Researcher: The surface our minibinder covers is a patch of helices and loops on a Vibrio protein of the Mor transcription activator family.

Target sequence: MKTSNITQTSILDNLDTTIMPKQVQELIELLGVNEAYEFICQFGGQVKYIAKSPQRTSLKTVIKPENLAVLCAHFGGITLEVPKREHFDRQIRNLQIKQASVDGASRSELALKYNLSIRQIGNIKNK

Starting binder: MSRRERRREFAEELRELIREFRGKKPTDEQTEVAKRLQAILGRTGAKRSPEEREDLAAFILSQ

In silico complex, binder last:
């Protein structure tokens, strides 16, 4: 059962977008972080032509109409290389590690759970 | 206003217009909807003919 208190702040709202590639930053600025992540999860690593008219693209079958409208209005006529999701996933993992550490998890527990060295866990916690 | 801020503002304005007129017939409502949409679309970097702009506007307003 989900309660309002378990998601006080969306983890996506806490990402540092300034260190992400320019192409990822553009998508976040256009779509917002949640919708940019959804788009990148779905199409990351693909090359996609963005039609000037949403009715002329196969993307209309897989992208929400609001997002497709924004993409077509901004990128119409451009072939878009959709960024990979790894820049999001790495930061999400690191925030999860920081929260678990605050909640009492040891470096050894976190290293095992996330398949990282104890030194890597320490570096993430100290950032 | 930075380029990043303009992109966010563009996307937000477009979505707000879509929500405001979802399910309505813009040609039956008012010319101002068309003007607002054309102003938003004119601020994009994409080159579009008048016909392509009208086509996109019709799609956006049908959402």
């Amino acid at each position: 059962m989900k309660t309002s208190n378990i998601t006080q702040t969306s983890i996506l709202d806490n990402l540092d977008t300034t260190i992400m590639p320019k192409q990822v930053q553009e998508l976040i600025e256009l779509l917002g972080v949640n919708e940019a992540y959804e788009f990148i999860c779905q199409f990351g690593g693909q090359v996609k032509y963005i039609a000037k008219s949403p009715q002329r693209t196969s993307l209309k079958t897989v992208i929400k109409p609001e997002n497709l409208a924004v993409l077509c209005a901004h990128f119409g006529g451009i072939t878009l290389e959709v960024p990979k999701r790894e820049h999001f996933d790495r930061q999400i993992r690191n925030l999860q590690i920081k929260q678990a550490s605050v909640d009492g998890a040891s470096r050894s527990e976190l290293a095992l759970k996330y398949n990282l060295s104890i030194r890597q866990i320490g570096n993430i916690k100290n950032k | 206003m930075s380029r990043r801020e303009r992109r966010r503002e563009f996307a937000e304005e477009l979505r707000e217009l879509i929500r405001e007129f979802r399910g309505k017939k813009p040609t039956d409502e008012q010319t101002e909807v068309a003007k607002r949409l054309q102003a938003i679309l004119g601020r994009t970097g994409a080159k579009r003919s008048p016909e392509e702009r009208e086509d996109l506007a019709a799609f956006i307003l049908s959402q």

Modeller: On the target, Leu30, Pro54, Ala69, Val70 and Ala73 offer nonpolar surface, bordered by charged Glu26, Glu29, Lys52 and Glu66. The binder meets it mainly with helices 1 and 3. All structures and outcomes here are computed, not measured.

Researcher: What happens with Leu41Val and Glu52Arg in the binder?

Modeller: Computed binding goes down, and no reliable pose emerges. In helix 2, Leu41 only grazes target Ala73. In helix 3, Glu52 forms a salt bridge with target Lys52, which arginine would probably repel.

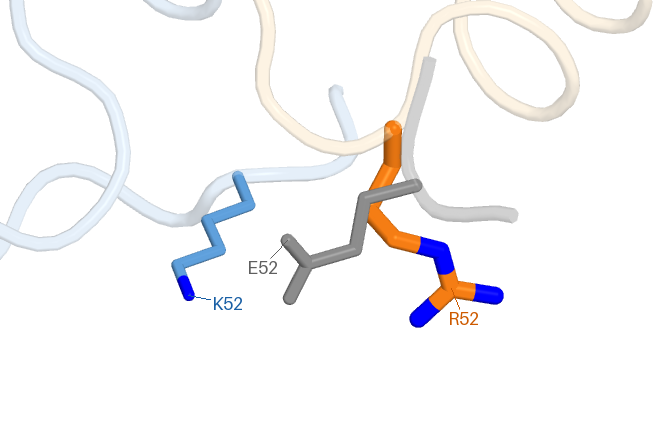
Glu52Arg beside target Lys52, with the old side chain gray, the new one orange and the target blue. Here and below, any dashes link polar atoms that lie close in one sampled model; the text goes by what most predictions agree on, which may be fewer bonds.

Researcher: And Arg8Phe with Gln63Arg?

Modeller: The calculation disfavors them and cannot place the binder confidently. Arg8, in helix 1, lies against target Glu29, an unlikely partner for phenylalanine. Terminal Gln63 touches target Pro65. Either mutation could be responsible.

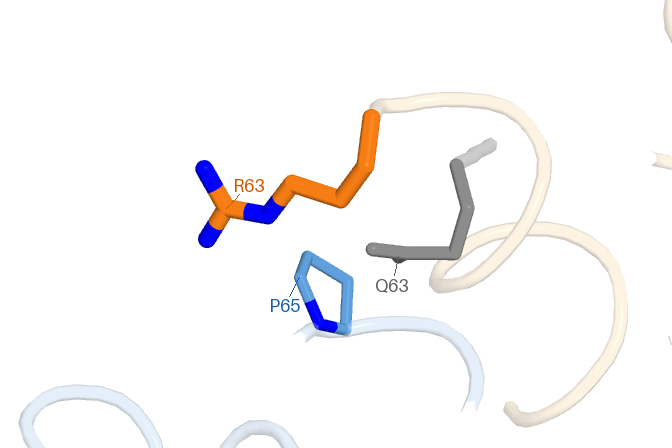
Gln63Arg with target Pro65.

Researcher: How about Leu41Thr with Ile60Trp?

Modeller: This design underperforms in silico, with an uncertain pose. Leu41 and helix 3's Ile60 merely brush target Ala73 and Ala69, so contacts explain little.

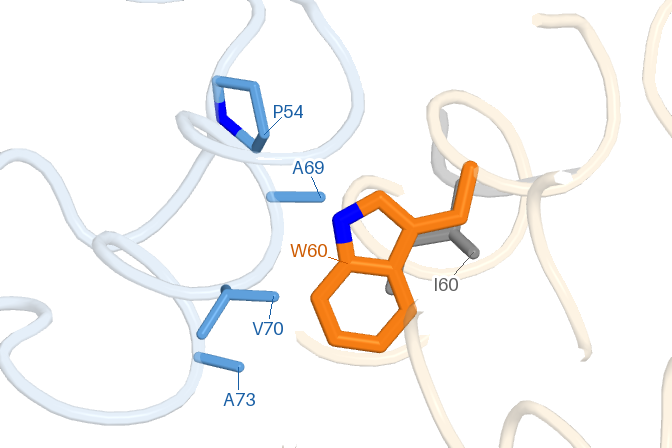
Ile60Trp with target Pro54, Ala69, Val70 and Ala73.

Researcher: What about Arg4Lys, Arg48Pro and Asp55Glu?

Modeller: They are expected to reduce affinity, and the pose is unresolved. In the reference, our best design so far, Arg4 pairs with target Glu29 and Asp55 hydrogen-bonds to target Ser53. Loop residue Arg48 donates a hydrogen bond to target Ala73's backbone, which proline cannot do; that may be the costliest change.

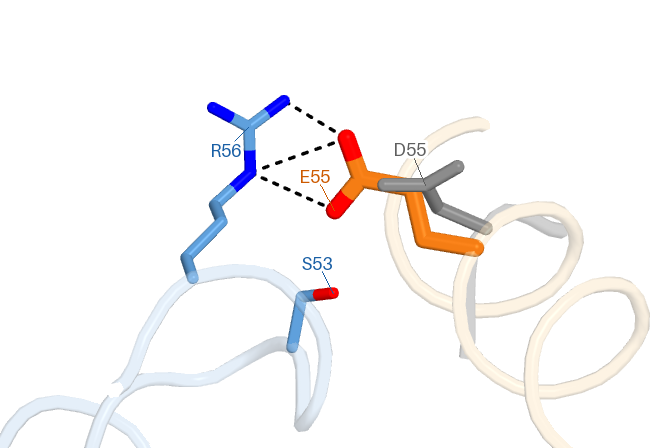
Asp55Glu with target Ser53 and Arg56.

Researcher: And Arg15Phe with Ile60Met?

Modeller: Computed binding falls, without a dependable pose. Ile60 is peripheral, but helix 1's Arg15 touches target Leu31 and hydrogen-bonds to target Leu30's backbone. A phenyl ring cannot supply that bond.

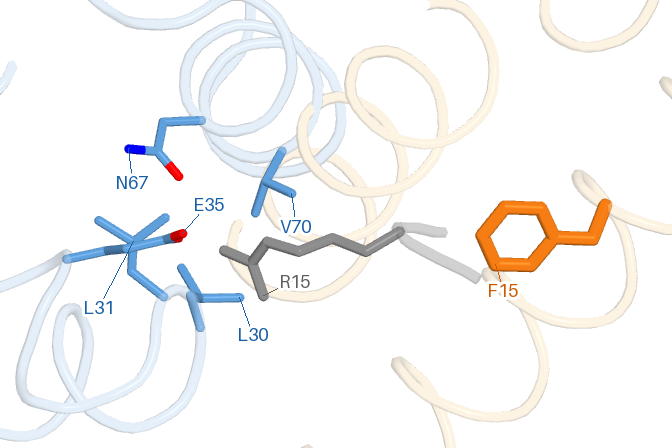
Arg15Phe, overlaid on the earlier pose, with target Leu30, Leu31, Asn67 and Val70.

Researcher: What do Glu52Asp and Leu56Ala do?

Modeller: They are strongly disfavored by the calculation, which finds no convincing pose. Aspartate may be too short for Glu52's bridge to target Lys52, and alanine probably leaves a gap where helix 3's Leu56 covers target Pro54 and Ala73.

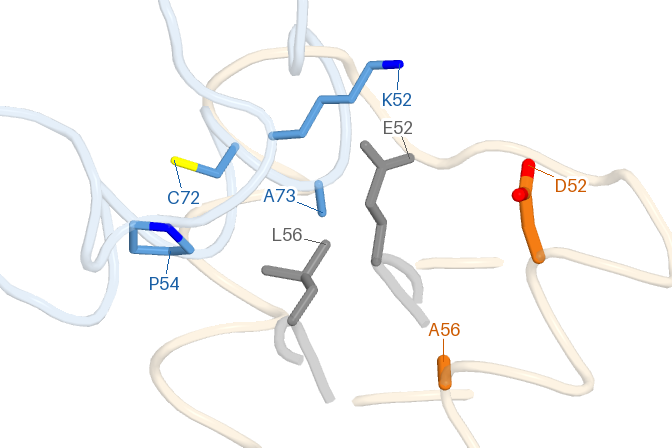
Leu56Ala and Glu52Asp, overlaid on the earlier pose, with target Lys52, Pro54, Cys72 and Ala73.

Researcher: How do Ile18Val, Leu56Phe and Phe59Trp fare?

Modeller: They outperform in silico and become the reference. Phe56 keeps target Pro54 and Ala73 while adding Ala69 and Cys72. Trp59 adds target Pro65 to Pro54, Gln55 and Ala69. Position 18 goes from grazing target Ala69 to meeting Pro65 and Glu66. Broader packing plausibly outweighs the salt bridges lost by binder Arg4 and Glu52.

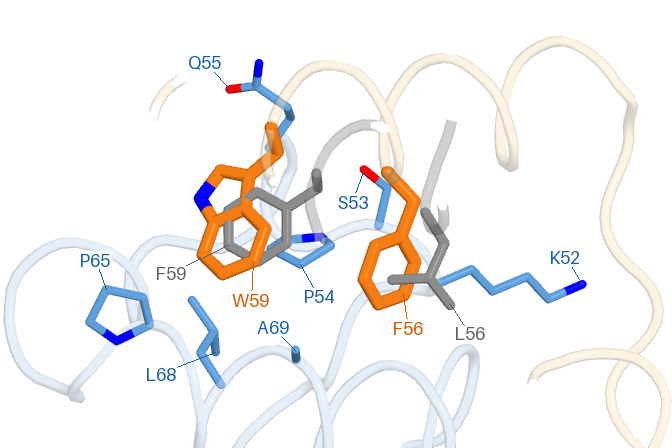
Phe59Trp and Leu56Phe with target Pro54, Gln55, Pro65 and Ala69.

Researcher: And Arg7Gln with Phe10Ala, in helix 1?

Modeller: Computed binding drops, and the placement becomes uncertain. Glutamine cannot form Arg7's salt bridges to target Glu26 and Glu29. Alanine removes the ring covering target Leu30, Ala73 and His74, possibly the greater loss.

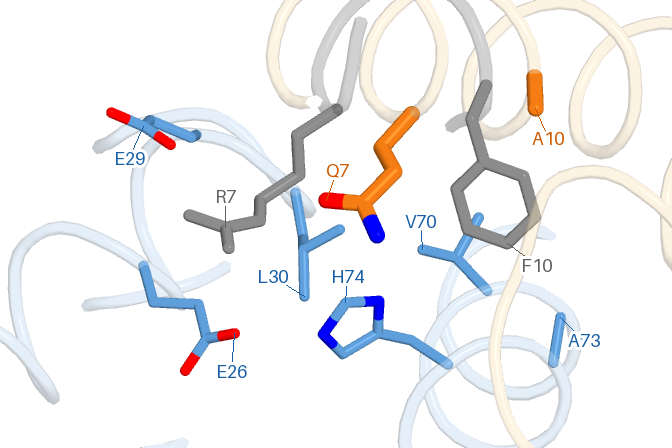
Arg7Gln and Phe10Ala with target Glu26, Glu29, Leu30, Ala73 and His74.

Researcher: What about Arg4Lys with Arg7Leu?

Modeller: The pair is expected to enhance affinity and joins the reference. Lys4 stays against target Glu29 and adds a hydrogen bond to Gln25. Leu7 still contacts target Glu29 and Leu30 but gives up both salt bridges. Binder Arg3 and Arg8 now pair with target Glu26 and Glu29, which may free position 7 for nonpolar packing.

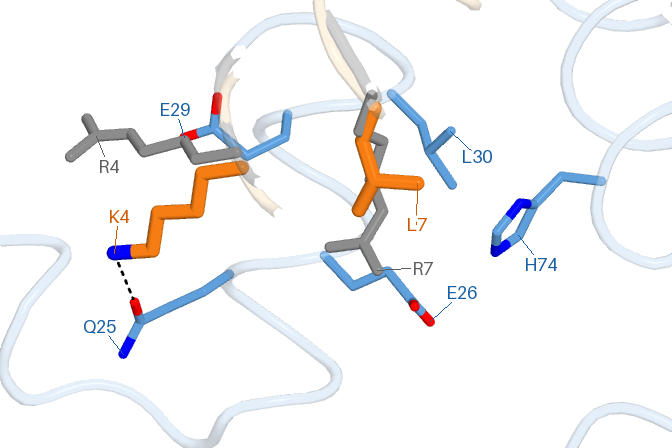
Arg7Leu and Arg4Lys with target Gln25, Glu26, Glu29 and Leu30.

Researcher: And Arg8Ala, Phe10Ile and Arg19Gln?

Modeller: They underperform by a wide margin in silico. Ala8 loses the bridge to target Glu29, and Ile10 keeps no stable contact where phenylalanine spans target Leu30, Ala73 and His74. Gln19 still touches target Glu66, so the first two are the likelier causes.

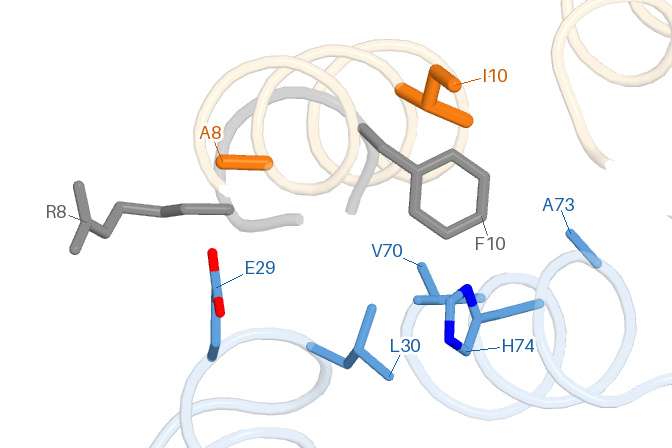
Phe10Ile and Arg8Ala with target Glu29, Leu30, Ala73 and His74.

Researcher: What happens with Leu7Arg and Arg8His?

Modeller: Computed binding falls sharply. Arg7 regains its bridges to target Glu26 and Glu29, but His8 hardly reaches Glu29, binder Arg3 loses its bridge and Lys4 its hydrogen bond. Charge at position 7 apparently cannot replace this wider network.

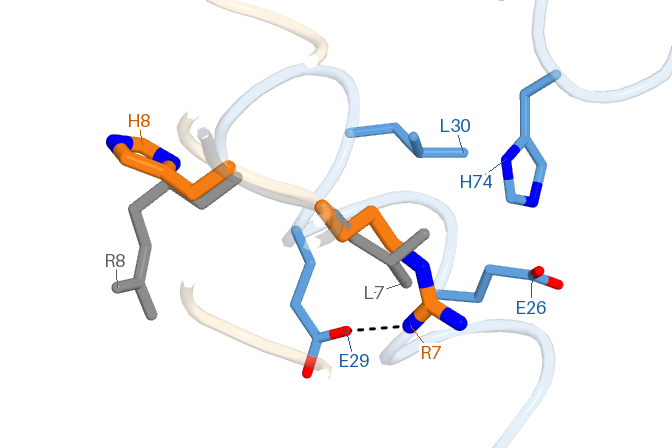
Leu7Arg and Arg8His with target Glu26, Glu29 and Leu30.

Researcher: How about Val18Tyr with Asp55Glu?

Modeller: The calculation favors them, making this the reference. Tyr18 meets target Pro65 and Glu66 as valine does, perhaps covering more of them. Glu55 loses aspartate's hydrogen bond to target Ser53, but keeps a salt bridge to target Arg56 and, being longer, also packs against it. Neither mutation can take sole credit.

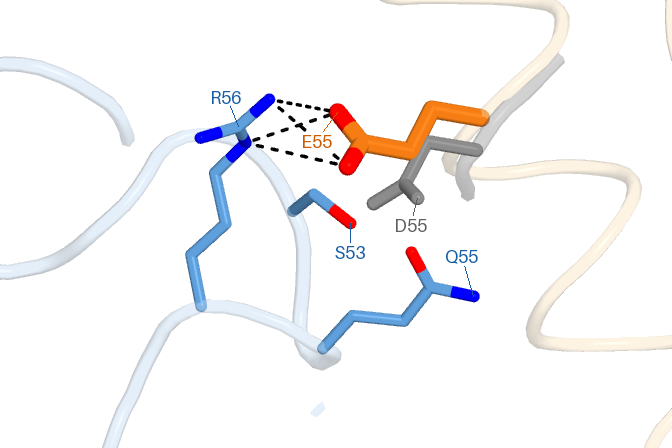
Asp55Glu with target Ser53, Gln55 and Arg56.

Researcher: And Arg3Lys with Trp59Ser?

Modeller: They are expected to reduce affinity greatly. Lys3 loses the bridge to target Glu26 and sits near target Lys22, a like charge. Little Ser59 keeps target Pro54 and Gln55 but leaves Pro65 and Ala69. Both changes plausibly hurt.

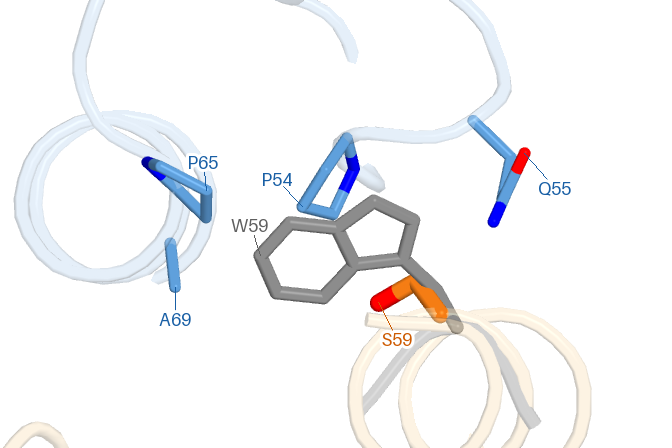
Trp59Ser with target Pro54, Gln55, Pro65 and Ala69.

Researcher: What do Tyr18Ile and Phe56Leu do?

Modeller: The calculation strongly disfavors them. Ile18 keeps target Glu66 but loses Pro65. Leu56 retains only target Pro54, giving up Ala69, Cys72 and Ala73. The aliphatic replacements seem to cover too little surface.

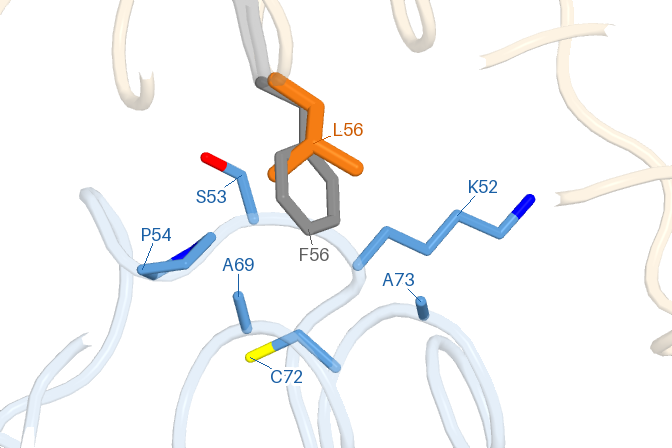
Phe56Leu with target Pro54, Ala69, Cys72 and Ala73.

Researcher: And Lys4Arg, Arg8Glu and Arg15Gln?

Modeller: Computed binding drops steeply, with no trustworthy pose. Glu8 would put a negative charge beside target Glu29. Gln15 may be too short for Arg15's hydrogen bonds to target Asn67 and Leu30's backbone. Whether Arg4 could keep lysine's bond to target Gln25 is unclear.

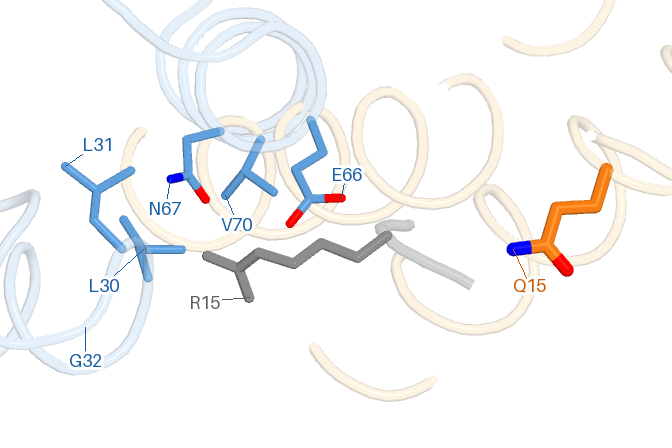
Arg15Gln, overlaid on the earlier pose, with target Leu30, Glu66, Asn67 and Val70.

Researcher: What about Tyr18Val with Leu41Met?

Modeller: This design heavily underperforms in silico. Val18 still meets target Pro65 and Glu66, and Met41, like leucine, touches target Ala73. Elsewhere, binder Arg15, Lys47 and Glu55 lose contacts while Arg22 and Gln63 gain some. The contacts do not readily explain so large a drop.

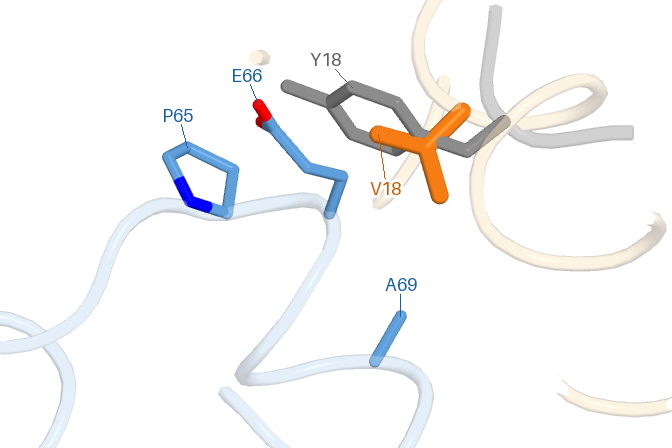
Tyr18Val with target Pro65, Glu66 and Ala69.

Researcher: Which design is best overall?

Modeller: The one carrying Arg4Lys, Arg7Leu, Ile18Tyr, Asp55Glu, Leu56Phe and Phe59Trp. It far outperforms the start in silico, with a confidently predicted interface.

Final binder: MSRKERLREFAEELRELYREFRGKKPTDEQTEVAKRLQAILGRTGAKRSPEEREEFAAWILSQ

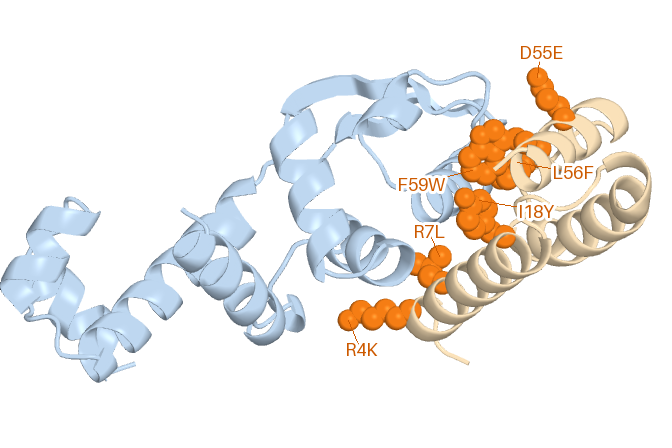
The final complex, with the target pale blue, the binder pale orange and mutated side chains as orange spheres.

Researcher: So what does this target want from a binder?

Modeller: The predictions favor aromatic coverage: binder Phe10 over target Leu30, Ala73 and His74, Phe56 and Trp59 around target Pro54 and Ala69, and Tyr18 by target Pro65. They also favor Leu7 against target Leu30 and Lys4 by target Gln25.

Around that core, they favor complementary charges: binder Arg3 and Arg8 for target Glu26 and Glu29, and binder Glu52 and Glu55 for target Lys52 and Arg56. Binder Arg15 and Arg48 supply hydrogen bonds to the target's backbone.

They argue against shrinking the aromatics, removing those donors or putting like charges together. Because mutations always come in groups, each single-position preference remains an inference.